# Shaping an antibody against a DUF306 domain-containing protein

The site on this DUF306 domain-containing protein from Gammaproteobacteria poses a problem of mixed chemistry. Greasy side chains lie among acids, arginines and exposed backbone, spread over helices, strands and loops. A binder has to cover the nonpolar patches without stranding the polar groups beside them.

Target sequence: MKYTLSSAALLALLIFLPSATAQDSGATPLVGSWGGPLVIGEDDLGLIFNITMADGEYSASMISDGLGIYGMPADRVSLRGLSLTVIIRRLDVEFTGTLRFDEAGEELLRIDASWFQGSEMVPVVLRPVE

Starting antibody Fv: VH: EVQLVESGGGLVQPGGSLRLSCAASEFTFRNYYMSWVRQAPGKGLEWVSVIAIFGNAFYADSVKGRFTISRDNSKNTLYLQMNSLRAEDTGVYYCARLYNMAFLYWGQGTLVTVSS VL: DIQMTQSPSSLSASVGDRVTITCQASQDIGDALNWYQQKPGKAPKLLIFDAYNLMTGVPSRFSASGSGTDFTFTISSLQPEDIATYYCHQSSDLTSTFGQGTRLEIK

Predicted starting complex, target first:
Amino acid sequence: MKYTLSSAALLALLIFLPSATAQDSGATPLVGSWGGPLVIGEDDLGLIFNITMADGEYSASMISDGLGIYGMPADRVSLRGLSLTVIIRRLDVEFTGTLRFDEAGEELLRIDASWFQGSEMVPVVLRPVE
Amino acid sequence: EVQLVESGGGLVQPGGSLRLSCAASEFTFRNYYMSWVRQAPGKGLEWVSVIAIFGNAFYADSVKGRFTISRDNSKNTLYLQMNSLRAEDTGVYYCARLYNMAFLYWGQGTLVTVSS
Amino acid sequence: DIQMTQSPSSLSASVGDRVTITCQASQDIGDALNWYQQKPGKAPKLLIFDAYNLMTGVPSRFSASGSGTDFTFTISSLQPEDIATYYCHQSSDLTSTFGQGTRLEIK
Repeated sequence: MKYTLSSAALLALLIFLPSATAQDSGATPLVGSWGGPLVIGEDDLGLIFNITMADGEYSASMISDGLGIYGMPADRVSLRGLSLTVIIRRLDVEFTGTLRFDEAGEELLRIDASWFQGSEMVPVVLRPVE
Repeated sequence: EVQLVESGGGLVQPGGSLRLSCAASEFTFRNYYMSWVRQAPGKGLEWVSVIAIFGNAFYADSVKGRFTISRDNSKNTLYLQMNSLRAEDTGVYYCARLYNMAFLYWGQGTLVTVSS
Repeated sequence: DIQMTQSPSSLSASVGDRVTITCQASQDIGDALNWYQQKPGKAPKLLIFDAYNLMTGVPSRFSASGSGTDFTFTISSLQPEDIATYYCHQSSDLTSTFGQGTRLEIK
């Protein structure tokens, strides 16, 4: 019997090529609910993105009570390396961000992002929502 | 309760101009997409224009180049500048506040009549 | 522009009847289809947004279904206060289109 404990367990654990493993693309830490402030003037409009994965493709929906948006599906969600892009054509919004992991590279702590609409950009930091 | 009150309608000759206003109250106006929708007498609803929170705007093909939507967030007011008016622009003009890009809150409307 | 074809243009029914109105989009709009009720001299009232989501306070006899290009609006048991014109509205992009409306009357 081997102790390869296994290469599959070790692949999940050892992570020789983290960007190349199917674990990074299949069951990613990006899947889940992410929330943060969208601050415009003195108002926090609040953003929640619910991100899912099916068949190797990301999907997202957005909620912002302050904007009057209660589940708006994104037209495109793409992750290239650590760069996330979310396009919502129904709102004329592009949301782009960088995934920030802990120092060990194991836990996705936040997404440092920007909300783009027209010629305006608003910085947004998204964190996990329970 | 959300309130939207349109004004500025009236009788105008073809080729003329008119500016509509929509006074908003009881909500944080600057945070919402806003729209104009019109209805010719005895006819259906026709979307006219929408303005996003930072002022970028979109128009129906029938009014593009002639109408301009704008907002003044310091006055909680939405505007529609209508130039080169035509008989087919006659109707009641509603302003509306968007809810998931549907029109949840409407004003009472203001009548625009374009006639010789 | 996306064309919305609404049927029928008018409809007469008795109290208690099931009423069905349809809308067809000229292209796939996903679930971005909304339904409004308008009574004479009044602004429209939003009943259903994004294909099937009933607004708060709207009676449960109102429902809708569909996705893509074909959408259906139903009143399960018509009441006298439901006399109105009904409109569908696509909101799949920042440009919008209404159907031509269905005028509903009591026999």

Every structure and outcome here is a computer prediction, and none has been tested at the bench. HC and LC mark the antibody's heavy and light chains, each numbered sequentially, and residues with neither label belong to the target. Each round is compared with the baseline, the best design up to that point.

## Round 1: LC L94W

Q: LC Leu94, in CDR-L3, rests against Arg90 and Asp92. Does the binder bind the target better with L94W?

A: No, it is predicted to bind worse, so leucine stays. Tryptophan hydrogen-bonds to the Arg89 backbone and touches Leu91 and Asp92, but leaves Arg90. The large ring may fit poorly against this helix end.

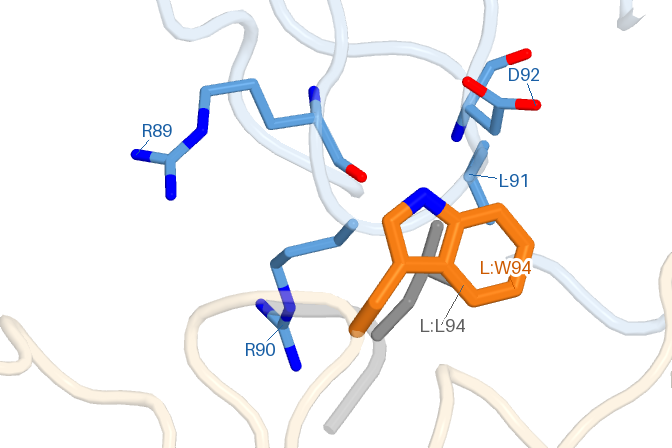
LC L94W beside Arg89, Arg90, Leu91 and Asp92, with the old side chain gray, the new one orange and target residues blue. Dashes in these pictures mark polar contacts in a single prediction; the text goes by what most predictions agree on, which may be fewer bonds.

## Round 2: HC F54S

Q: HC Phe54, in CDR-H2, covers Ile40, Gln117, Glu120 and Val122. Could F54S weaken the interaction?

A: Yes, the prediction is weaker binding, and the replacement is dropped. Serine hydrogen-bonds to Gln117 but reaches none of the others. Those bonds apparently cannot repay the lost nonpolar cover.

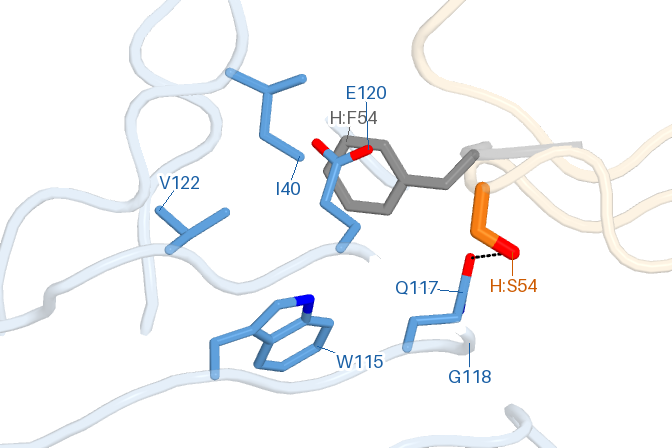
HC F54S with Ile40, Gln117, Glu120 and Val122.

## Round 3: HC F29V

Q: HC Phe29, in CDR-H1, has no lasting contact with the target. How does F29V rate for affinity: positive, negative or null?

A: Positive, most likely, and this predicted gain makes it the baseline. Valine also stays off the target. Elsewhere, HC Tyr32 gains Gly68 and the HC Phe54 backbone bonds to Gln117, while LC Leu94 loses Arg90. The effect is presumably indirect, perhaps through how the loops settle.

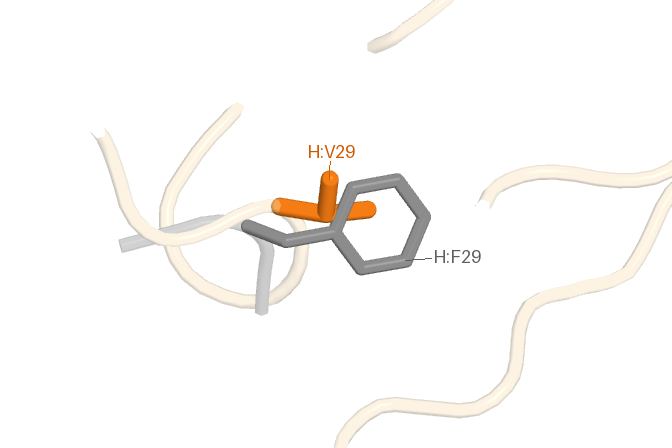
HC F29V, with no target residue near enough to draw.

## Round 4: LC D93R

Q: LC Asp93, in CDR-L3, only grazes Arg89 and Arg90. Is the effect of D93R on affinity positive, negative or null?

A: Null, by prediction, and aspartate stays. The new arginine finds no stable partner. Reversing the charge probably matters little because this position is so loosely engaged.

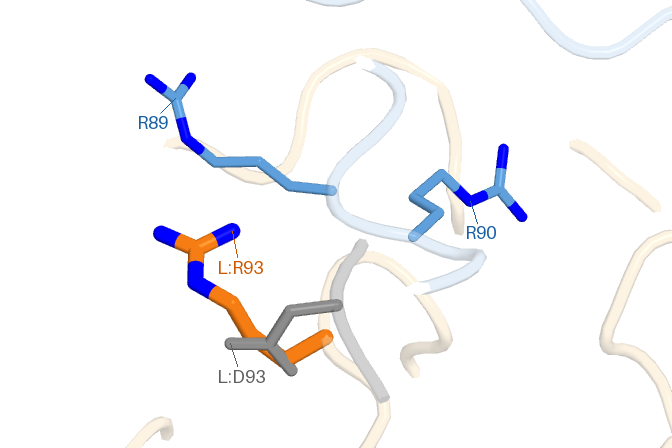
LC D93R near Arg89 and Arg90.

## Round 5: HC Y33G

Q: HC Tyr33, in CDR-H1, lies against Leu91 and hydrogen-bonds to its backbone and to Gln117. Does the binder do better with Y33G?

A: No, predicted binding is far worse, and tyrosine is kept. Glycine makes no lasting contact, and the backbone bonds from HC Ile53 and HC Phe54 to Gln117 vanish too. Tyrosine seems to tie a target helix and strand to the binder while steadying CDR-H2.

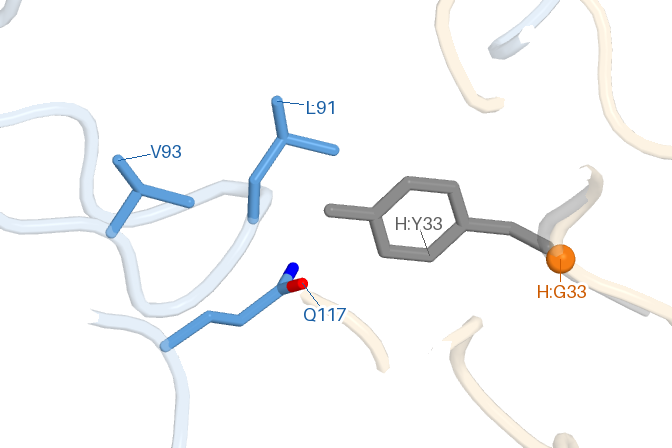
HC Y33G with Leu91, Val93 and Gln117.

## Round 6: HC Y32L

Q: HC Tyr32, in CDR-H1, sits against Leu67 and Gly68. Could Y32L weaken the interaction?

A: Yes, it is expected to, so the baseline stands. Leucine keeps Leu67 but misses Gly68, and CDR-H2 loses hydrogen bonds to Gln117 and Asp92. A flat ring may suit this shallow surface better than a branched chain.

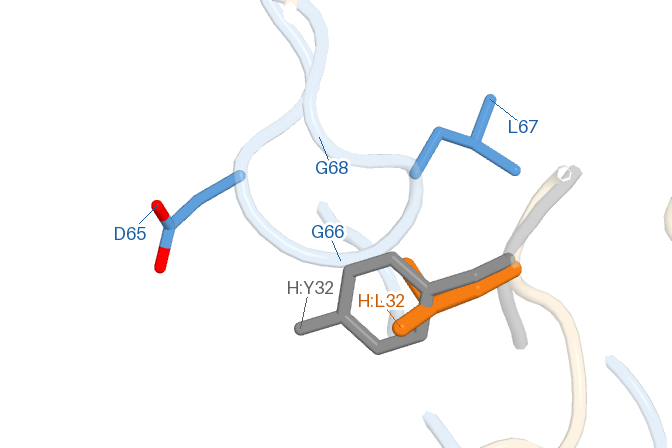
HC Y32L beside Asp65, Gly66, Leu67 and Gly68.

## Round 7: HC N31Y

Q: HC Asn31, in CDR-H1, hydrogen-bonds to Asp43 and touches Leu45. Is N31Y best rated positive, negative or null?

A: Negative for predicted affinity, so asparagine remains. Tyrosine preserves both interactions and adds packing with Ile40 and Asp43. The contacts do not explain the loss.

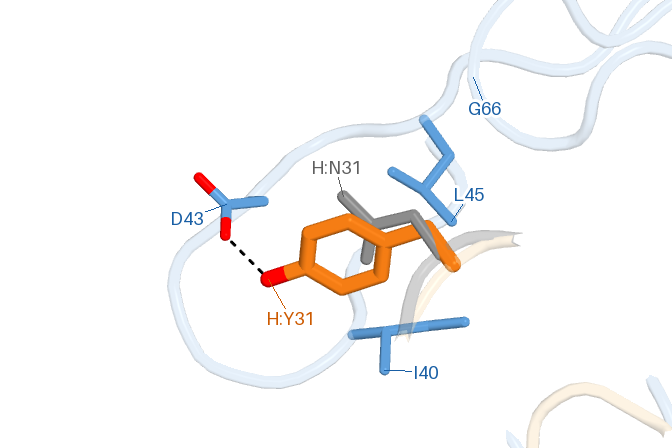
HC N31Y with Ile40, Asp43, Leu45 and Gly66.

## Round 8: HC Y32T

Q: HC Tyr32 still leans on Leu67 and Gly68. Is the effect of Y32T positive, negative or null?

A: Negative, with weaker binding predicted, and it is set aside. Threonine merely brushes Gly66, and the HC Phe54 backbone bond to Gln117 disappears. Like leucine, it probably covers too little of the surface the ring spans.

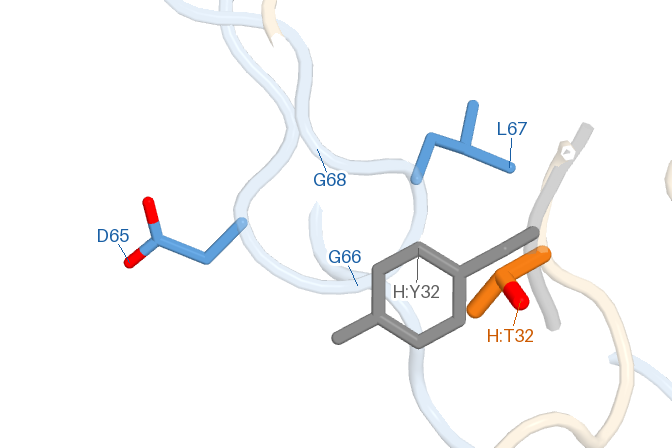
HC Y32T beside Asp65, Gly66, Leu67 and Gly68.

## Round 9: HC F54L

Q: HC Phe54 contacts Ile40, Gln117, Glu120 and Val122, and its backbone bonds to Gln117. Does the binder bind better with F54L?

A: Yes, better in the prediction, and F54L joins the baseline. Leucine gives up Ile40 but retains the rest. It may fit these strands more comfortably than a rigid ring while still supplying the nonpolar cover that serine lacks.

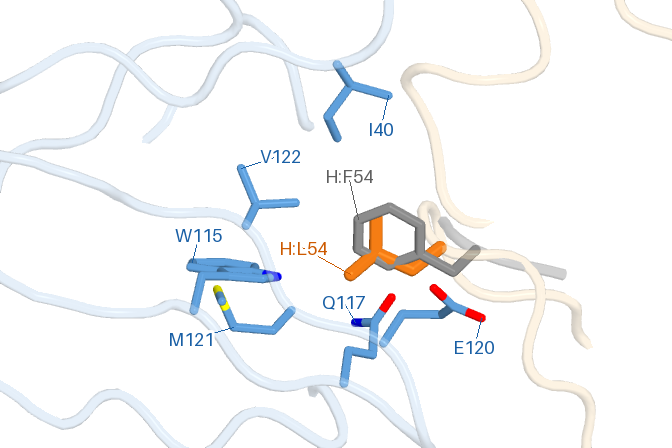
HC F54L with Ile40, Gln117, Glu120 and Val122.

## Round 10: HC I53T

Q: HC Ile53, in CDR-H2, nestles against Ile40 and Leu67, with a backbone bond to Gln117. Could I53T weaken the interaction?

A: Unlikely; predicted binding stays similar, and isoleucine is retained. Threonine makes the same contacts, probably because it shares isoleucine's branching at the beta carbon.

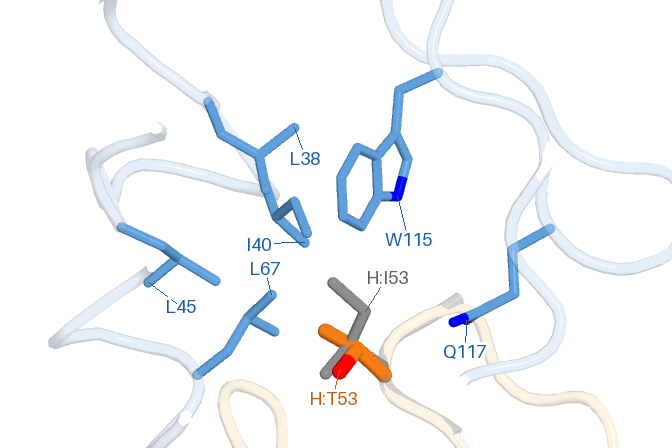
HC I53T among Ile40, Leu45, Leu67, Trp115 and Gln117.

## Round 11: HC L54I

Q: HC Leu54 touches Gln117, Glu120 and Val122, and bonds to Gln117 through its backbone. How does L54I rate for affinity?

A: Strongly negative, as computed, so leucine stays. Isoleucine keeps Gln117 and Glu120 but loses Val122. Branching nearer the backbone may shorten its reach or strain the loop, though the contacts alone hardly explain so large a drop.

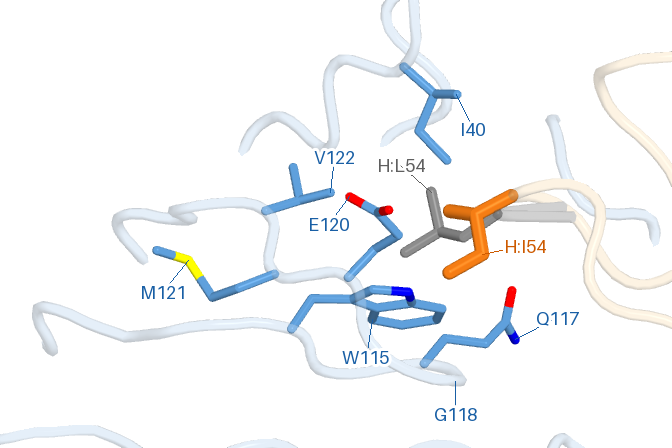
HC L54I with Gln117, Glu120 and Val122.

## Round 12: HC Y99F

Q: HC Tyr99, in CDR-H3, lies against Tyr70. Is the effect of Y99F positive, negative or null?

A: Null for predicted affinity, leaving the baseline unchanged. Phenylalanine meets Tyr70 as well, which suggests that the binder's hydroxyl contributes little here.

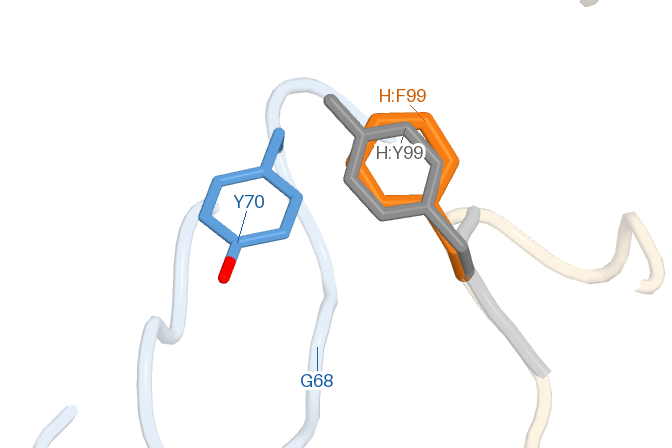
HC Y99F near Gly68 and Tyr70.

## Round 13: HC N31Q/I53N and LC S92E

Q: HC Asn31 bonds to Asp43 and touches Leu45. HC Ile53 contacts Ile40 and Leu67 and makes a backbone bond to Gln117, while LC Ser92, in CDR-L3, skims Arg90. Does the binder bind better with HC N31Q/I53N and LC S92E?

A: No, worse binding is predicted, and none is kept. HC Gln31 loses the hydrogen bond to Asp43. HC Asn53 bonds to Gln117 but lets go of Ile40. LC Glu92 forms a salt bridge with Arg89, yet also comes near the like charge of Asp75. Any of these could contribute, and the round cannot separate them.

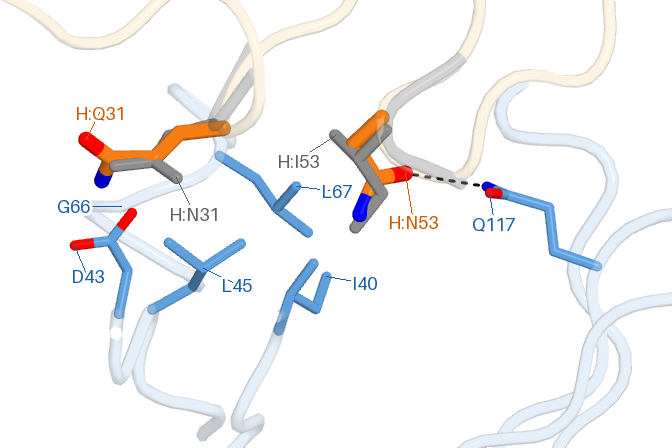
HC N31Q/I53N with Ile40, Asp43, Leu45, Leu67 and Gln117, the old binder overlaid on the new pose.

## Round 14: HC Y33R

Q: HC Tyr33 links Leu91 and Gln117 through packing and hydrogen bonds. Could Y33R weaken the interaction?

A: Yes, severely, according to the prediction, and tyrosine stays. The complex has no reliable modelled arrangement, so new contacts cannot be assigned. A flexible, charged chain probably cannot replace a ring and hydroxyl beside Leu91, any more than glycine can.

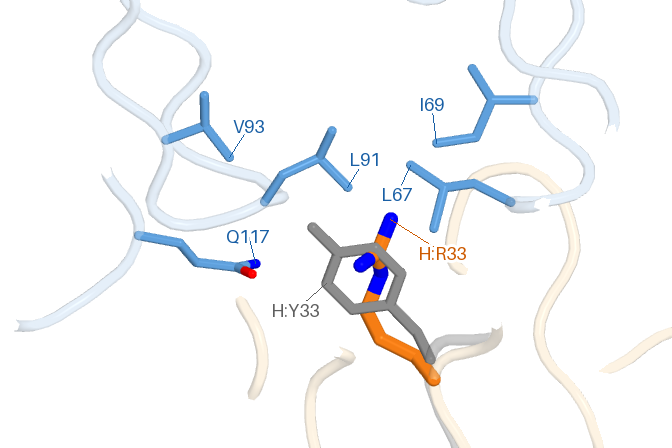
HC Y33R with Leu67, Ile69, Leu91, Val93 and Gln117.

## Round 15: HC L54N

Q: HC Leu54 spans Gln117, Glu120 and Val122. Does L54N rate as positive, negative or null?

A: Negative, most likely; predicted binding falls and leucine remains. Asparagine adds a bond to the Gln117 backbone but loses Val122, and HC Asn56 no longer bonds to Asp92. Serine and isoleucine miss Val122 too, so reaching it seems to matter.

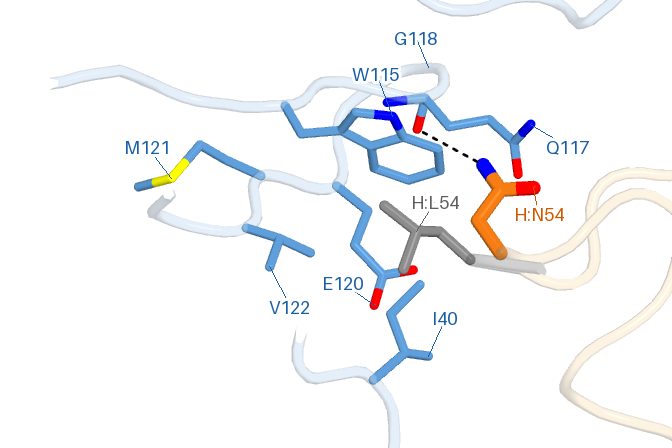
HC L54N with Gln117, Glu120 and Val122.

## Round 16: HC Y99D/N100Q and LC L94P

Q: HC Tyr99 touches Tyr70. Its CDR-H3 neighbor HC Asn100 bonds to the backbone of Gly68, Tyr70 and Gly71, and to Arg90. LC Leu94 now rests on Leu91 and Asp92. Is the effect of HC Y99D/N100Q with LC L94P positive, negative or null?

A: Positive in the prediction, and all three enter the baseline. HC Asp99 hydrogen-bonds to Tyr70 and touches Gly68. HC Gln100 keeps the asparagine's bonds and also presses against Tyr70, as LC Phe49 now does. LC Pro94 meets Arg90 and Asp92. A closer grip on Tyr70 or a stiffer CDR-L3 could help, but no single replacement can take the credit.

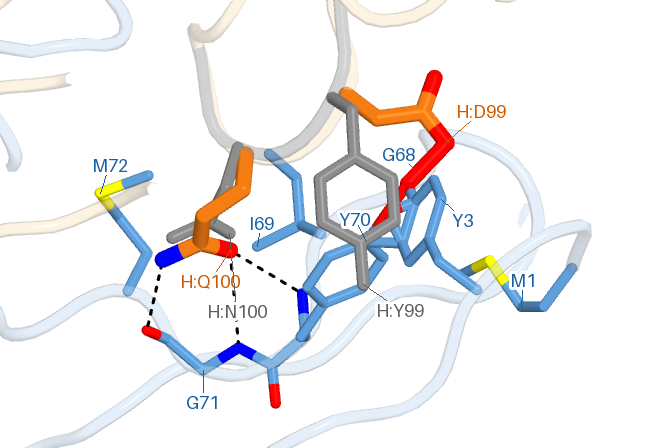
HC Y99D/N100Q with Gly68, Ile69, Tyr70 and Gly71, the old binder overlaid on the new pose.

## Round 17: HC I53Y and LC D50E/T56M

Q: HC Ile53 sits among Ile40, Leu67 and Trp115. In CDR-L2, LC Asp50 forms a salt bridge with Arg90, and LC Thr56 just brushes Tyr3 and Thr4. Does the binder bind better with HC I53Y and LC D50E/T56M?

A: No, it is predicted to be far worse, and all are discarded. HC Tyr53 trades Ile40 for packing with Gln117, LC Glu50 keeps the salt bridge, and LC Met56 has no lasting contact. LC Phe49 also loses Tyr70. Crowding by the ring or the longer acid is plausible, but neither is isolated.

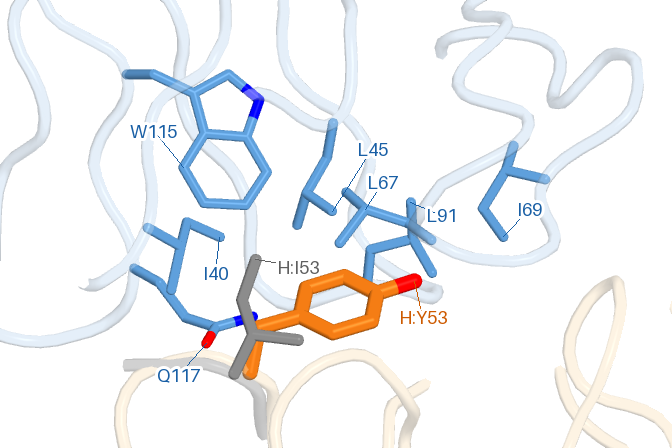
HC I53Y among Ile40, Leu67, Trp115 and Gln117.

## The resulting design

The best design is the one from round 16, carrying HC F29V/F54L/Y99D/N100Q and LC L94P. It is predicted to bind far better than the start, with a confidently modelled interface.

Final sequence: VH: EVQLVESGGGLVQPGGSLRLSCAASEFTVRNYYMSWVRQAPGKGLEWVSVIAILGNAFYADSVKGRFTISRDNSKNTLYLQMNSLRAEDTGVYYCARLDQMAFLYWGQGTLVTVSS VL: DIQMTQSPSSLSASVGDRVTITCQASQDIGDALNWYQQKPGKAPKLLIFDAYNLMTGVPSRFSASGSGTDFTFTISSLQPEDIATYYCHQSSDPTSTFGQGTRLEIK

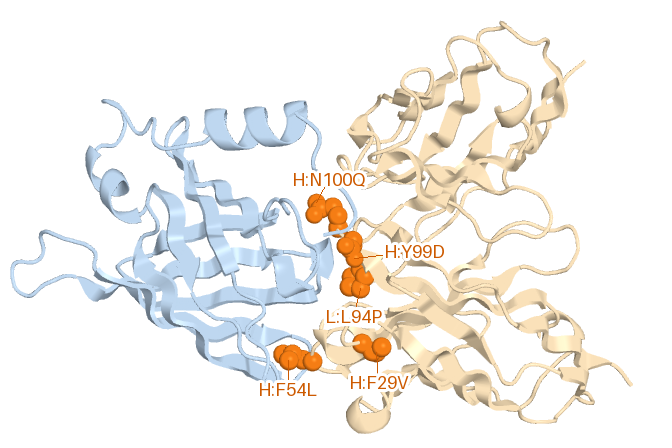
The whole final complex, with the target pale blue, the binder pale orange and the side chains that differ from the start as orange spheres.

## What this target wants

The predictions favor tyrosine at HC 33 to bridge Leu91 and Gln117, and tyrosine at HC 32 to cover Leu67. At HC 54 they favor leucine, a nonpolar chain that reaches Val122. HC 53 accepts isoleucine or threonine against Ile40 and Leu67, and asparagine suits HC 31 beside Asp43. Behind the interface, valine does better than phenylalanine at HC 29.

Around Tyr70 and Arg90, the favored set is HC Asp99, HC Gln100 and LC Pro94, supported only as a group. LC Asp50 and LC Ser91 also hold Arg90 in the model, although neither is tested alone.

The predictions argue against losing the ring at HC 32 or HC 33, placing small polar or beta-branched residues at HC 54, and adding large aromatics at HC 31 or LC 94. An extra hydrogen bond or a wider footprint does not by itself bring better predicted binding.